User: The target is carboxymuconolactone decarboxylase: MTDTRNSDPGRDARGLEAARQLYRQRLDEIAPALAQMTDDVLFGGLWERPQLSKRDRSLITCTALVALGATEQMATHFPRALENGVTREELVEMITHMAYYSGWPSAVSAAMRAWEILARE

The starting antibody Fv, with heavy (HC) and light (LC) chains each numbered sequentially, is: VH: QVQLVQSGAEVKKPGASVKVSCKAFGYKRLGVKDHWVRQAPGQGLEWVGWILFNTGYTRYAQKFQGRVTMTRDTSISTAYMELSRLRSDDTAVYYCARVVPGYFGYPGIYWGQGTMVTVSS VL: DIQMTQSPSSVSASVGDRVTIACQASQSISSNLNWYQQRPGKAPQLLIYKASNLESGVPSRFSGSGSGTDFTLTINSLQPEDFATYYCQQDFDDTWTFGGGTKLEIK

Modelled complex:
């Protein structure tokens, strides 16, 4: 149920979609080749290969983002992982797991980012 | 924006084959997934399958496996669906629907106008 | 295979009414549920994607909710142009499955 934080315009699904559209517009402007390859090669190609499910690809991608400390890209991939069938419990367990393999600070940063991203749902 | 134009209505006899085309205007990127959906008169929507326009990978509903072939020609931005060994219960409007990647997660979905295929003795 | 059960199969309502349509998946599909409107003789038009996101150009009187297995489309303050058939559709498992449809008739 909606709490007192519904005055934050970036927190609901519509605000997230609007932010993603603006981010995409900016990427098209500054780096159109990267934007095109993201659509055509990454999501329209790699992610559609049958050798791994969308769920497994999301878990792998999220794991890599934790290891790299790429907290900005977690805003896209943590929700996508949930959409693709990774559970919240599994995502948090992955973060815990990665503390042992990619470092405690990276894992804690990812946990804080997950709290920000997933608390809105 | 994206416009999908399908080939004209077809009348076929049982046992024949039909090939429906779907030509795209406005969106030139190859990282799209073209779905085919049919609707018998007075009935609901039934998924037939998809083709990944960039690679030619396909997936078909089990009901149509062995009778449907989806192809595409990237040089003219056209997808095709061929259904063989037609029977009277294949009479339906056949739609193409293009999933266009939403940047970082939300695709656009665009529909063709439909192609009526009538199978009768 | 994921089955989609949509109810009711038809509903009659007056302009200004609130109408609710339900859709249930045979297994969790997370939020991977779309809603379409189809007018007679026309292709389906996307209304709602990912359970709750309004497609561009769709009036705000339409809303969607739910996740997991249970989903709802709500039309607040029904207008004459809303009479049509509505379909839910899952896109979770790299296939599409449609619900059976709900025919909305305006009295």

Advisor: All structures and effects described here are predicted rather than measured, and real binding may differ.

User: Assess whether LC D94→A is likely to gain or lose affinity.

Advisor: It is predicted to lose affinity. In CDR-L3, D94 forms a salt bridge with target K54, though it also lies near the like-charged target E48. Alanine cannot pair with lysine, which suggests the bridge outweighs the repulsion, but the variant has no reliable pose to confirm this. The starting design remains the template.

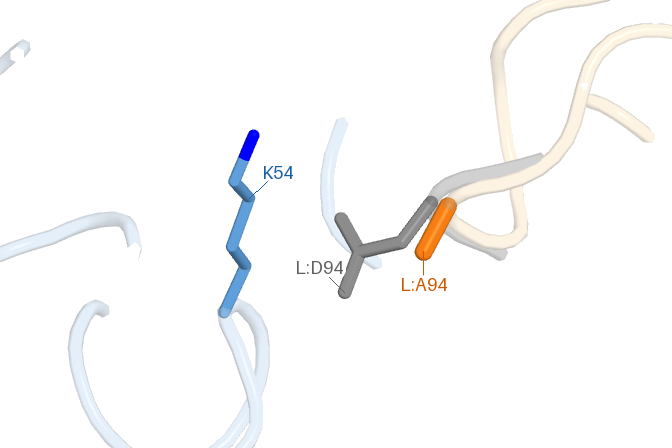
LC D94→A beside target K54, with the old side chain gray, the new one orange and the target blue. Each close-up shows one of several predicted models, with close polar atoms joined by dashes; the text goes by what most predictions agree on, which may be fewer bonds.

User: Would HC R29→S make this a weaker binder?

Advisor: Not weaker, just about equivalent in the prediction. R29 in CDR-H1 pairs with target D28 and D39 but sits near target R24. Serine gives up both attraction and repulsion and hydrogen-bonds to target D40, apparently an even trade. The template stays.

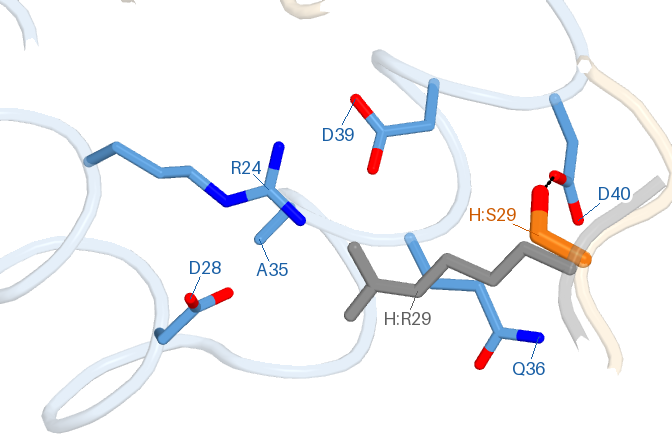
HC R29→S with target R24, D28, D39 and D40.

User: Is binding impaired by HC R29→Q/HC G31→E/LC S52→N?

Advisor: Yes, predicted binding is impaired. Glutamine cannot keep the salt bridges of HC R29, and glutamate adds negative charge where the HC G31 backbone bonds to target D40. LC S52 only grazes target A13 and R14. The variant's placement is uncertain, and no single mutation can be blamed.

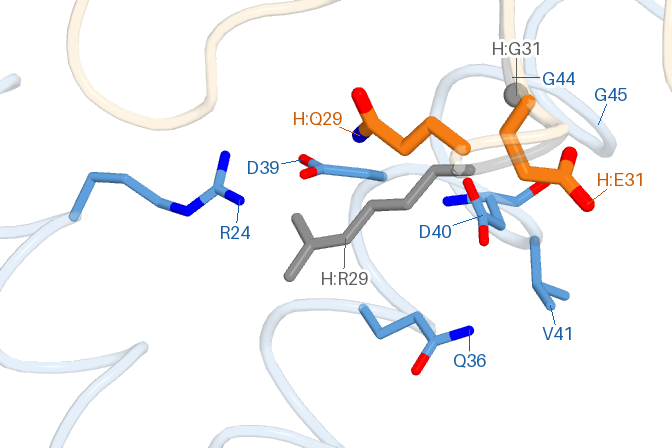
HC R29→Q/G31→E laid onto the template's pose, near target R24, D39 and D40.

User: Is HC T55→D likely to gain or lose affinity?

Advisor: It is expected to gain. T55 in CDR-H2 has no stable contact, whereas aspartate forms a salt bridge with R49 in a target loop, the probable source of the benefit. HC R29 also gains a bridge to target D40 and HC Y57 a hydrogen bond to target Q51, while HC N54 loses its bond to the target D40 backbone. This becomes the template.

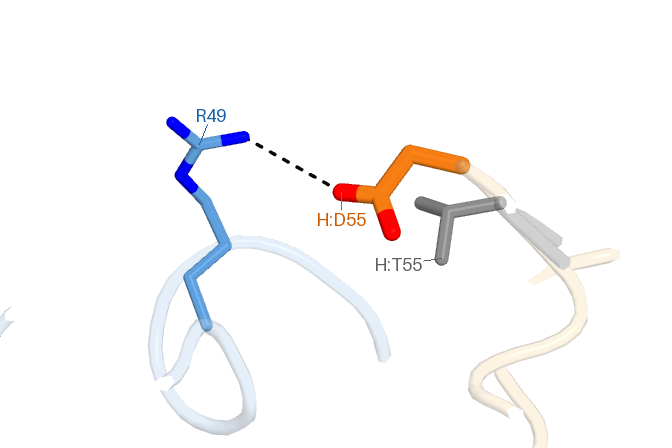
HC T55→D beside target R49.

User: Does HC Y106→P weaken the binder?

Advisor: No, it is modelled as about equivalent. The CDR-H3 tyrosine rests against target E17, while proline only brushes target E17 and Q21. The HC L30 backbone gains a bond to target D40, so the lost packing may be minor or offset. The template keeps tyrosine.

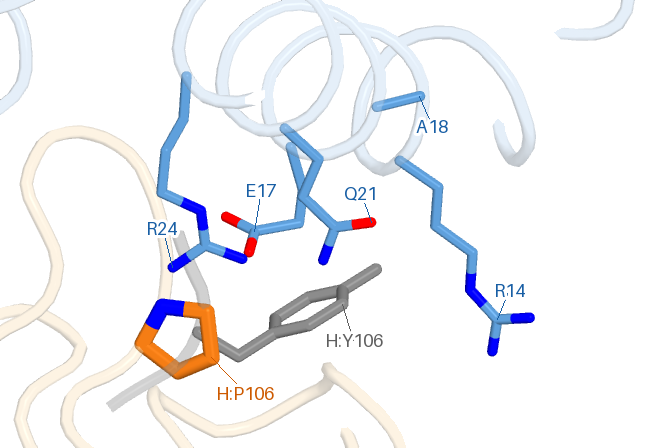
HC Y106→P with target E17 and Q21.

User: Does LC F92→R impair binding?

Advisor: Yes, it is expected to. F92 in CDR-L3 lies against target N84 and G85, and arginine finds no lasting partner. Glycine leaves the target backbone accessible, which plausibly suits a flat ring better than a flexible, charged chain. New packing by HC W50 and F104 does not appear to compensate.

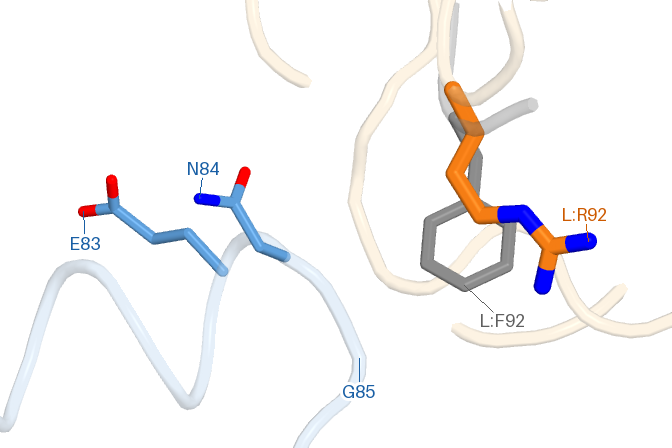
LC F92→R with target E83, N84 and G85.

User: Assess the likely effect of LC S30→V on affinity.

Advisor: A gain is predicted. S30 in CDR-L1 hydrogen-bonds to the target L82 backbone and touches target E83, and valine keeps only the E83 contact. Its branched side chain may fit more snugly, but the contacts alone do not explain the gain. The mutation joins the template.

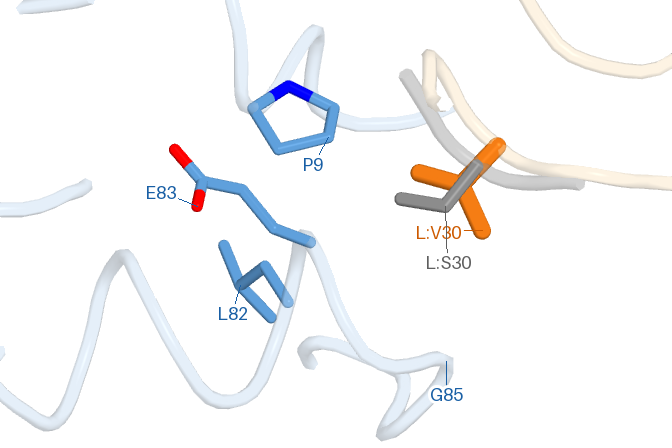
LC S30→V with target L82 and E83.

User: Can you tell me whether HC G31→Y/K33→N/L52→Q gives a weaker binder?

Advisor: Yes, a far weaker one by prediction. In the template, HC G31 bonds through its backbone to target D40, HC K33 forms a salt bridge with target E48, and HC L52 presses against target E48 and R49. Disturbing these neighboring contacts together may be too much, although no dependable pose emerges and the effects cannot be separated.

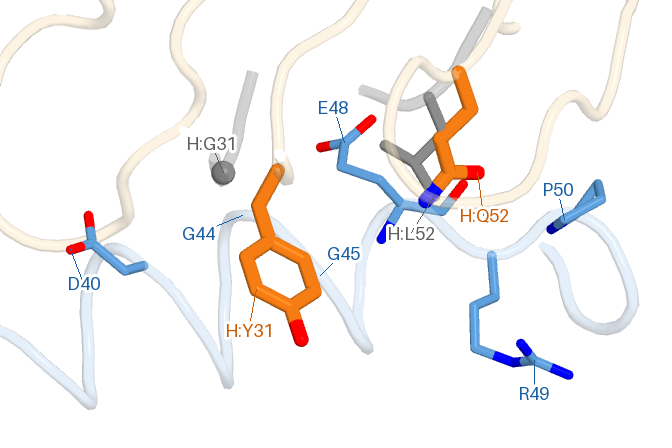
HC G31→Y/L52→Q with target D40, E48 and R49.

User: Should HC V32→A/N54→R/D55→E gain or lose affinity?

Advisor: It is expected to gain. In CDR-H2, arginine replaces an unengaged asparagine and takes over from HC R29 in bridging to target D40. The longer HC E55 keeps the bridge to target R49 and also packs against it. HC position 32 only skims target G44 either way. Better charge pairing is a plausible cause, though this round isolates no mutation. All three enter the template.

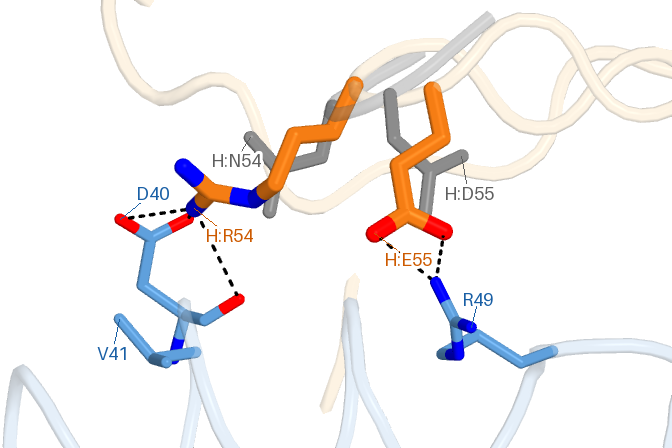
HC N54→R/D55→E with target D40, V41 and R49.

User: Would LC F92→S make the binder weaker?

Advisor: Yes, it is computed to be weaker. Serine loses the ring's packing against target N84 and G85, and HC P101 loses contact with target F43. Since a small neutral residue falls short as arginine does, the missing ring is a likelier cause than charge.

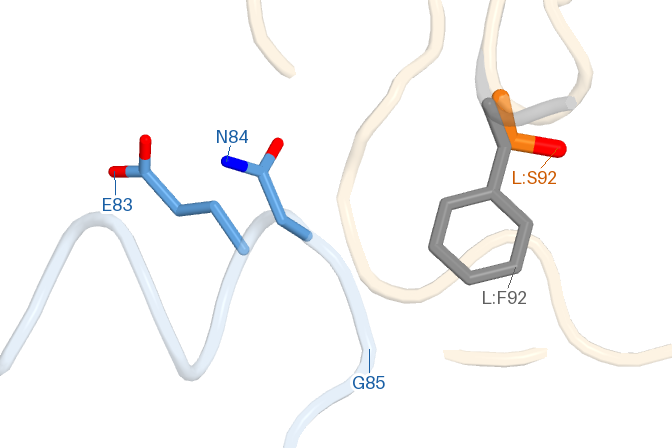
LC F92→S with target E83, N84 and G85.

User: Is binding impaired by HC P101→K?

Advisor: No, predicted binding is preserved. The CDR-H3 proline sits against target D39, F43 and G44, whereas lysine only grazes these and target E48, with no salt bridge. The contacts do not explain why looser packing is tolerated. Proline stays.

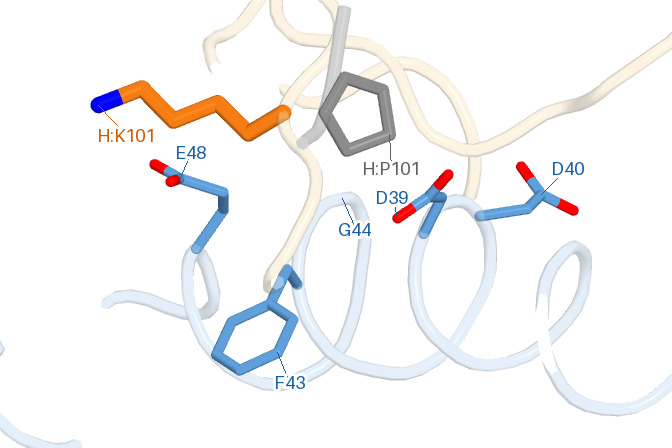
HC P101→K with target D39, F43, G44 and E48.

User: Assess whether HC Y103→H gains or loses affinity.

Advisor: Likely neither; affinity is expected to hold. Y103 in CDR-H3 contacts target T38 and makes a backbone hydrogen bond to target D39. Histidine leans on target R24 instead, so one ring's contacts may substitute for the other's. The template is unchanged.

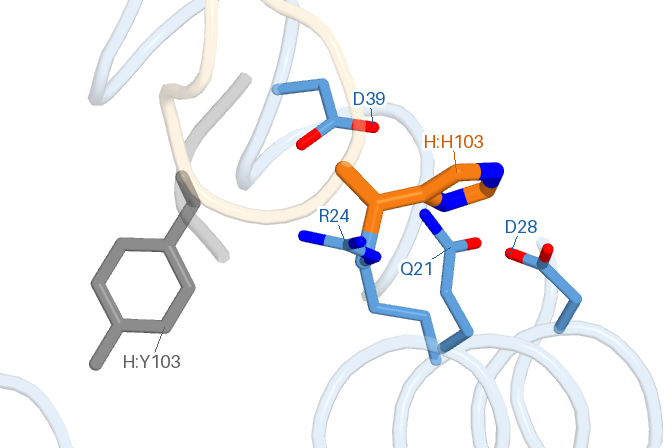
HC Y103→H near target R24 and D39, with the old binder laid onto the new pose.

User: Does HC L52→Y/LC N32→S/LC F92→M make a weaker binder?

Advisor: Yes, much weaker in the prediction. HC Y52 hydrogen-bonds to the backbone of target G44 and G45, but both this position and HC Y57 stop packing against target R49. LC S32 loses asparagine's bond to the target E83 backbone, and LC M92 hardly reaches target N84 and G85. Together, the losses seem to outweigh the new bonds.

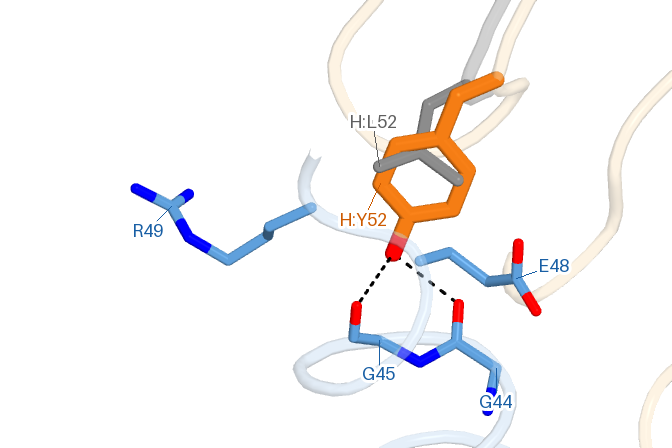
HC L52→Y with target G44, G45, E48 and R49.

User: Does HC F104→Y impair binding?

Advisor: No, it is expected to be preserved. Both rings at this CDR-H3 position lie against target R20, Y23 and R24, with tyrosine exchanging target L27 for T76. The shared aromatic packing probably matters more than the hydroxyl. The template keeps phenylalanine.

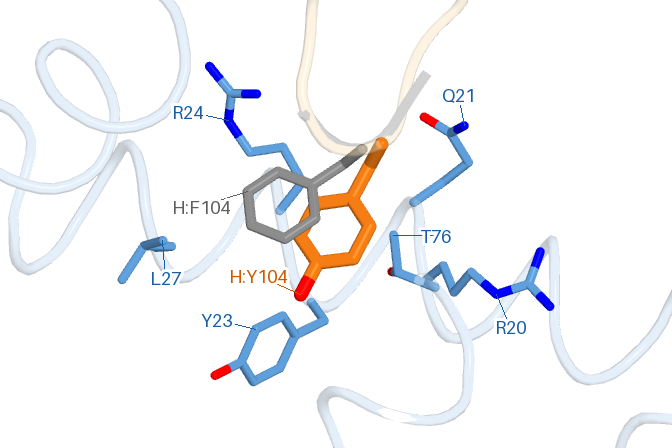
HC F104→Y with target R20, Y23, R24, L27 and T76.

User: Is the LC N53→E variant predicted to gain or lose affinity?

Advisor: Neither; its computed affinity stays about the same. N53 in CDR-L2 is at the fringe of the interface, just brushing target A13 and R14. Glutamate makes no consistent contact, so its charge apparently goes unused, and it is not carried forward.

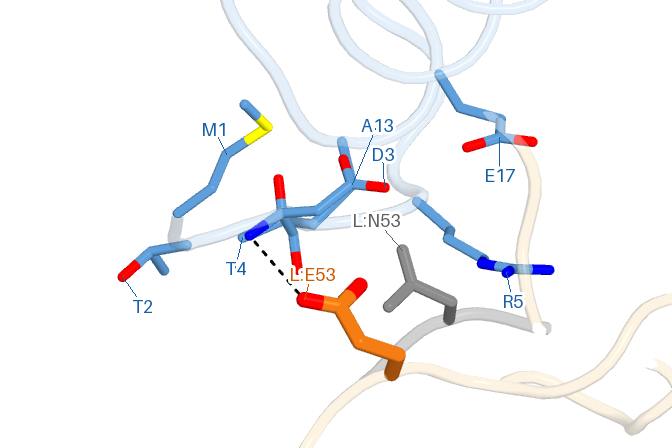
LC N53→E with target R5, A13 and E17.

User: Can you tell me if LC F92→Q weakens the binder?

Advisor: Yes, it is modelled as weaker. Glutamine makes only glancing contact with target E83 and N84, in place of the ring's packing against target N84 and G85. A new backbone bond from HC F104 to target R20 does not seem to make up for it.

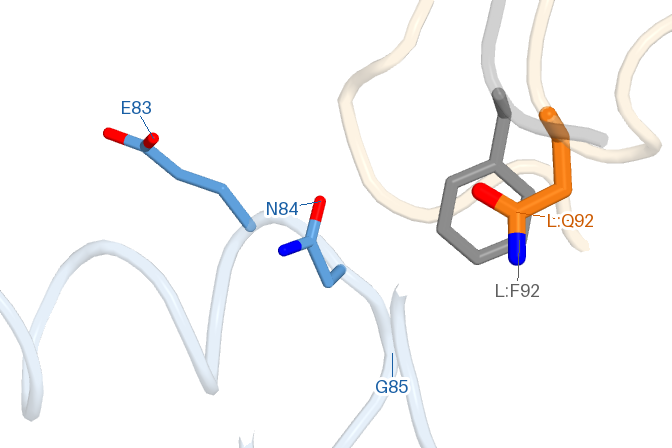
LC F92→Q with target E83, N84 and G85.

User: Is binding impaired by HC G31→F/LC N32→K/LC S52→Y?

Advisor: No, it is predicted to hold. HC F31 trades a backbone bond to target D40 for packing against target D40 and V41. LC K32 shifts its hydrogen bond from the target E83 backbone to target N84, and LC Y52 settles against target G10 and A13, where serine scarcely touches. The bridge to target D40 passes from HC R54 back to HC R29. These exchanges appear to cancel, and the template stays.

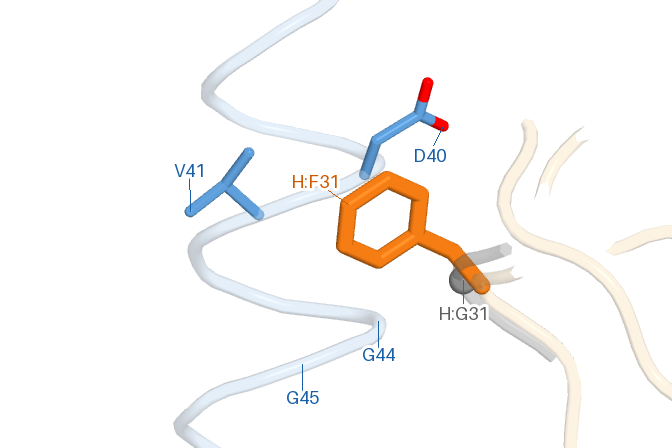
HC G31→F with target D40 and V41.

User: Which design is best overall?

Advisor: The template from round nine, which differs from the start by HC V32→A/N54→R/T55→E and LC S30→V. It is predicted to bind far better than the start, with moderate confidence in its interface.

Its sequence is: VH: QVQLVQSGAEVKKPGASVKVSCKAFGYKRLGAKDHWVRQAPGQGLEWVGWILFREGYTRYAQKFQGRVTMTRDTSISTAYMELSRLRSDDTAVYYCARVVPGYFGYPGIYWGQGTMVTVSS VL: DIQMTQSPSSVSASVGDRVTIACQASQSIVSNLNWYQQRPGKAPQLLIYKASNLESGVPSRFSGSGSGTDFTLTINSLQPEDFATYYCQQDFDDTWTFGGGTKLEIK

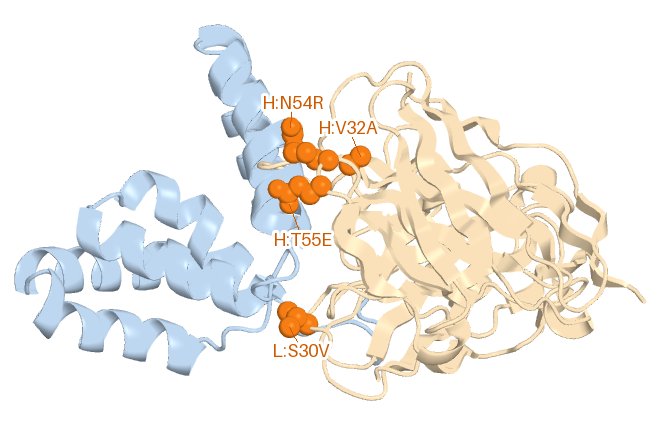
The final complex, with the target pale blue, the binder pale orange and side chains that differ from the start as orange spheres.

User: What does this target want from a binder?

Advisor: The predictions favor complementary charges along target D40 to K54. The clearest cases are acids at HC 55 for target R49 and at LC 94 for target K54. The best design also pairs HC R54 with target D40 and HC K33 with target E48, and packs HC L52 and Y57 around target R49, though none of these is tested alone.

They also favor phenylalanine at LC 92 against target N84 and G85, and valine over serine at LC 30. Rings at HC 103 and 104 meet the target's helices and tolerate the similar rings tried, while HC 29, 101 and 106 and LC 53 accept substitution without clear benefit.

The predictions argue against alanine at LC 94, against arginine, serine or glutamine at LC 92, and against combined mutations that give up the charge pairing or packing around target E48 and R49.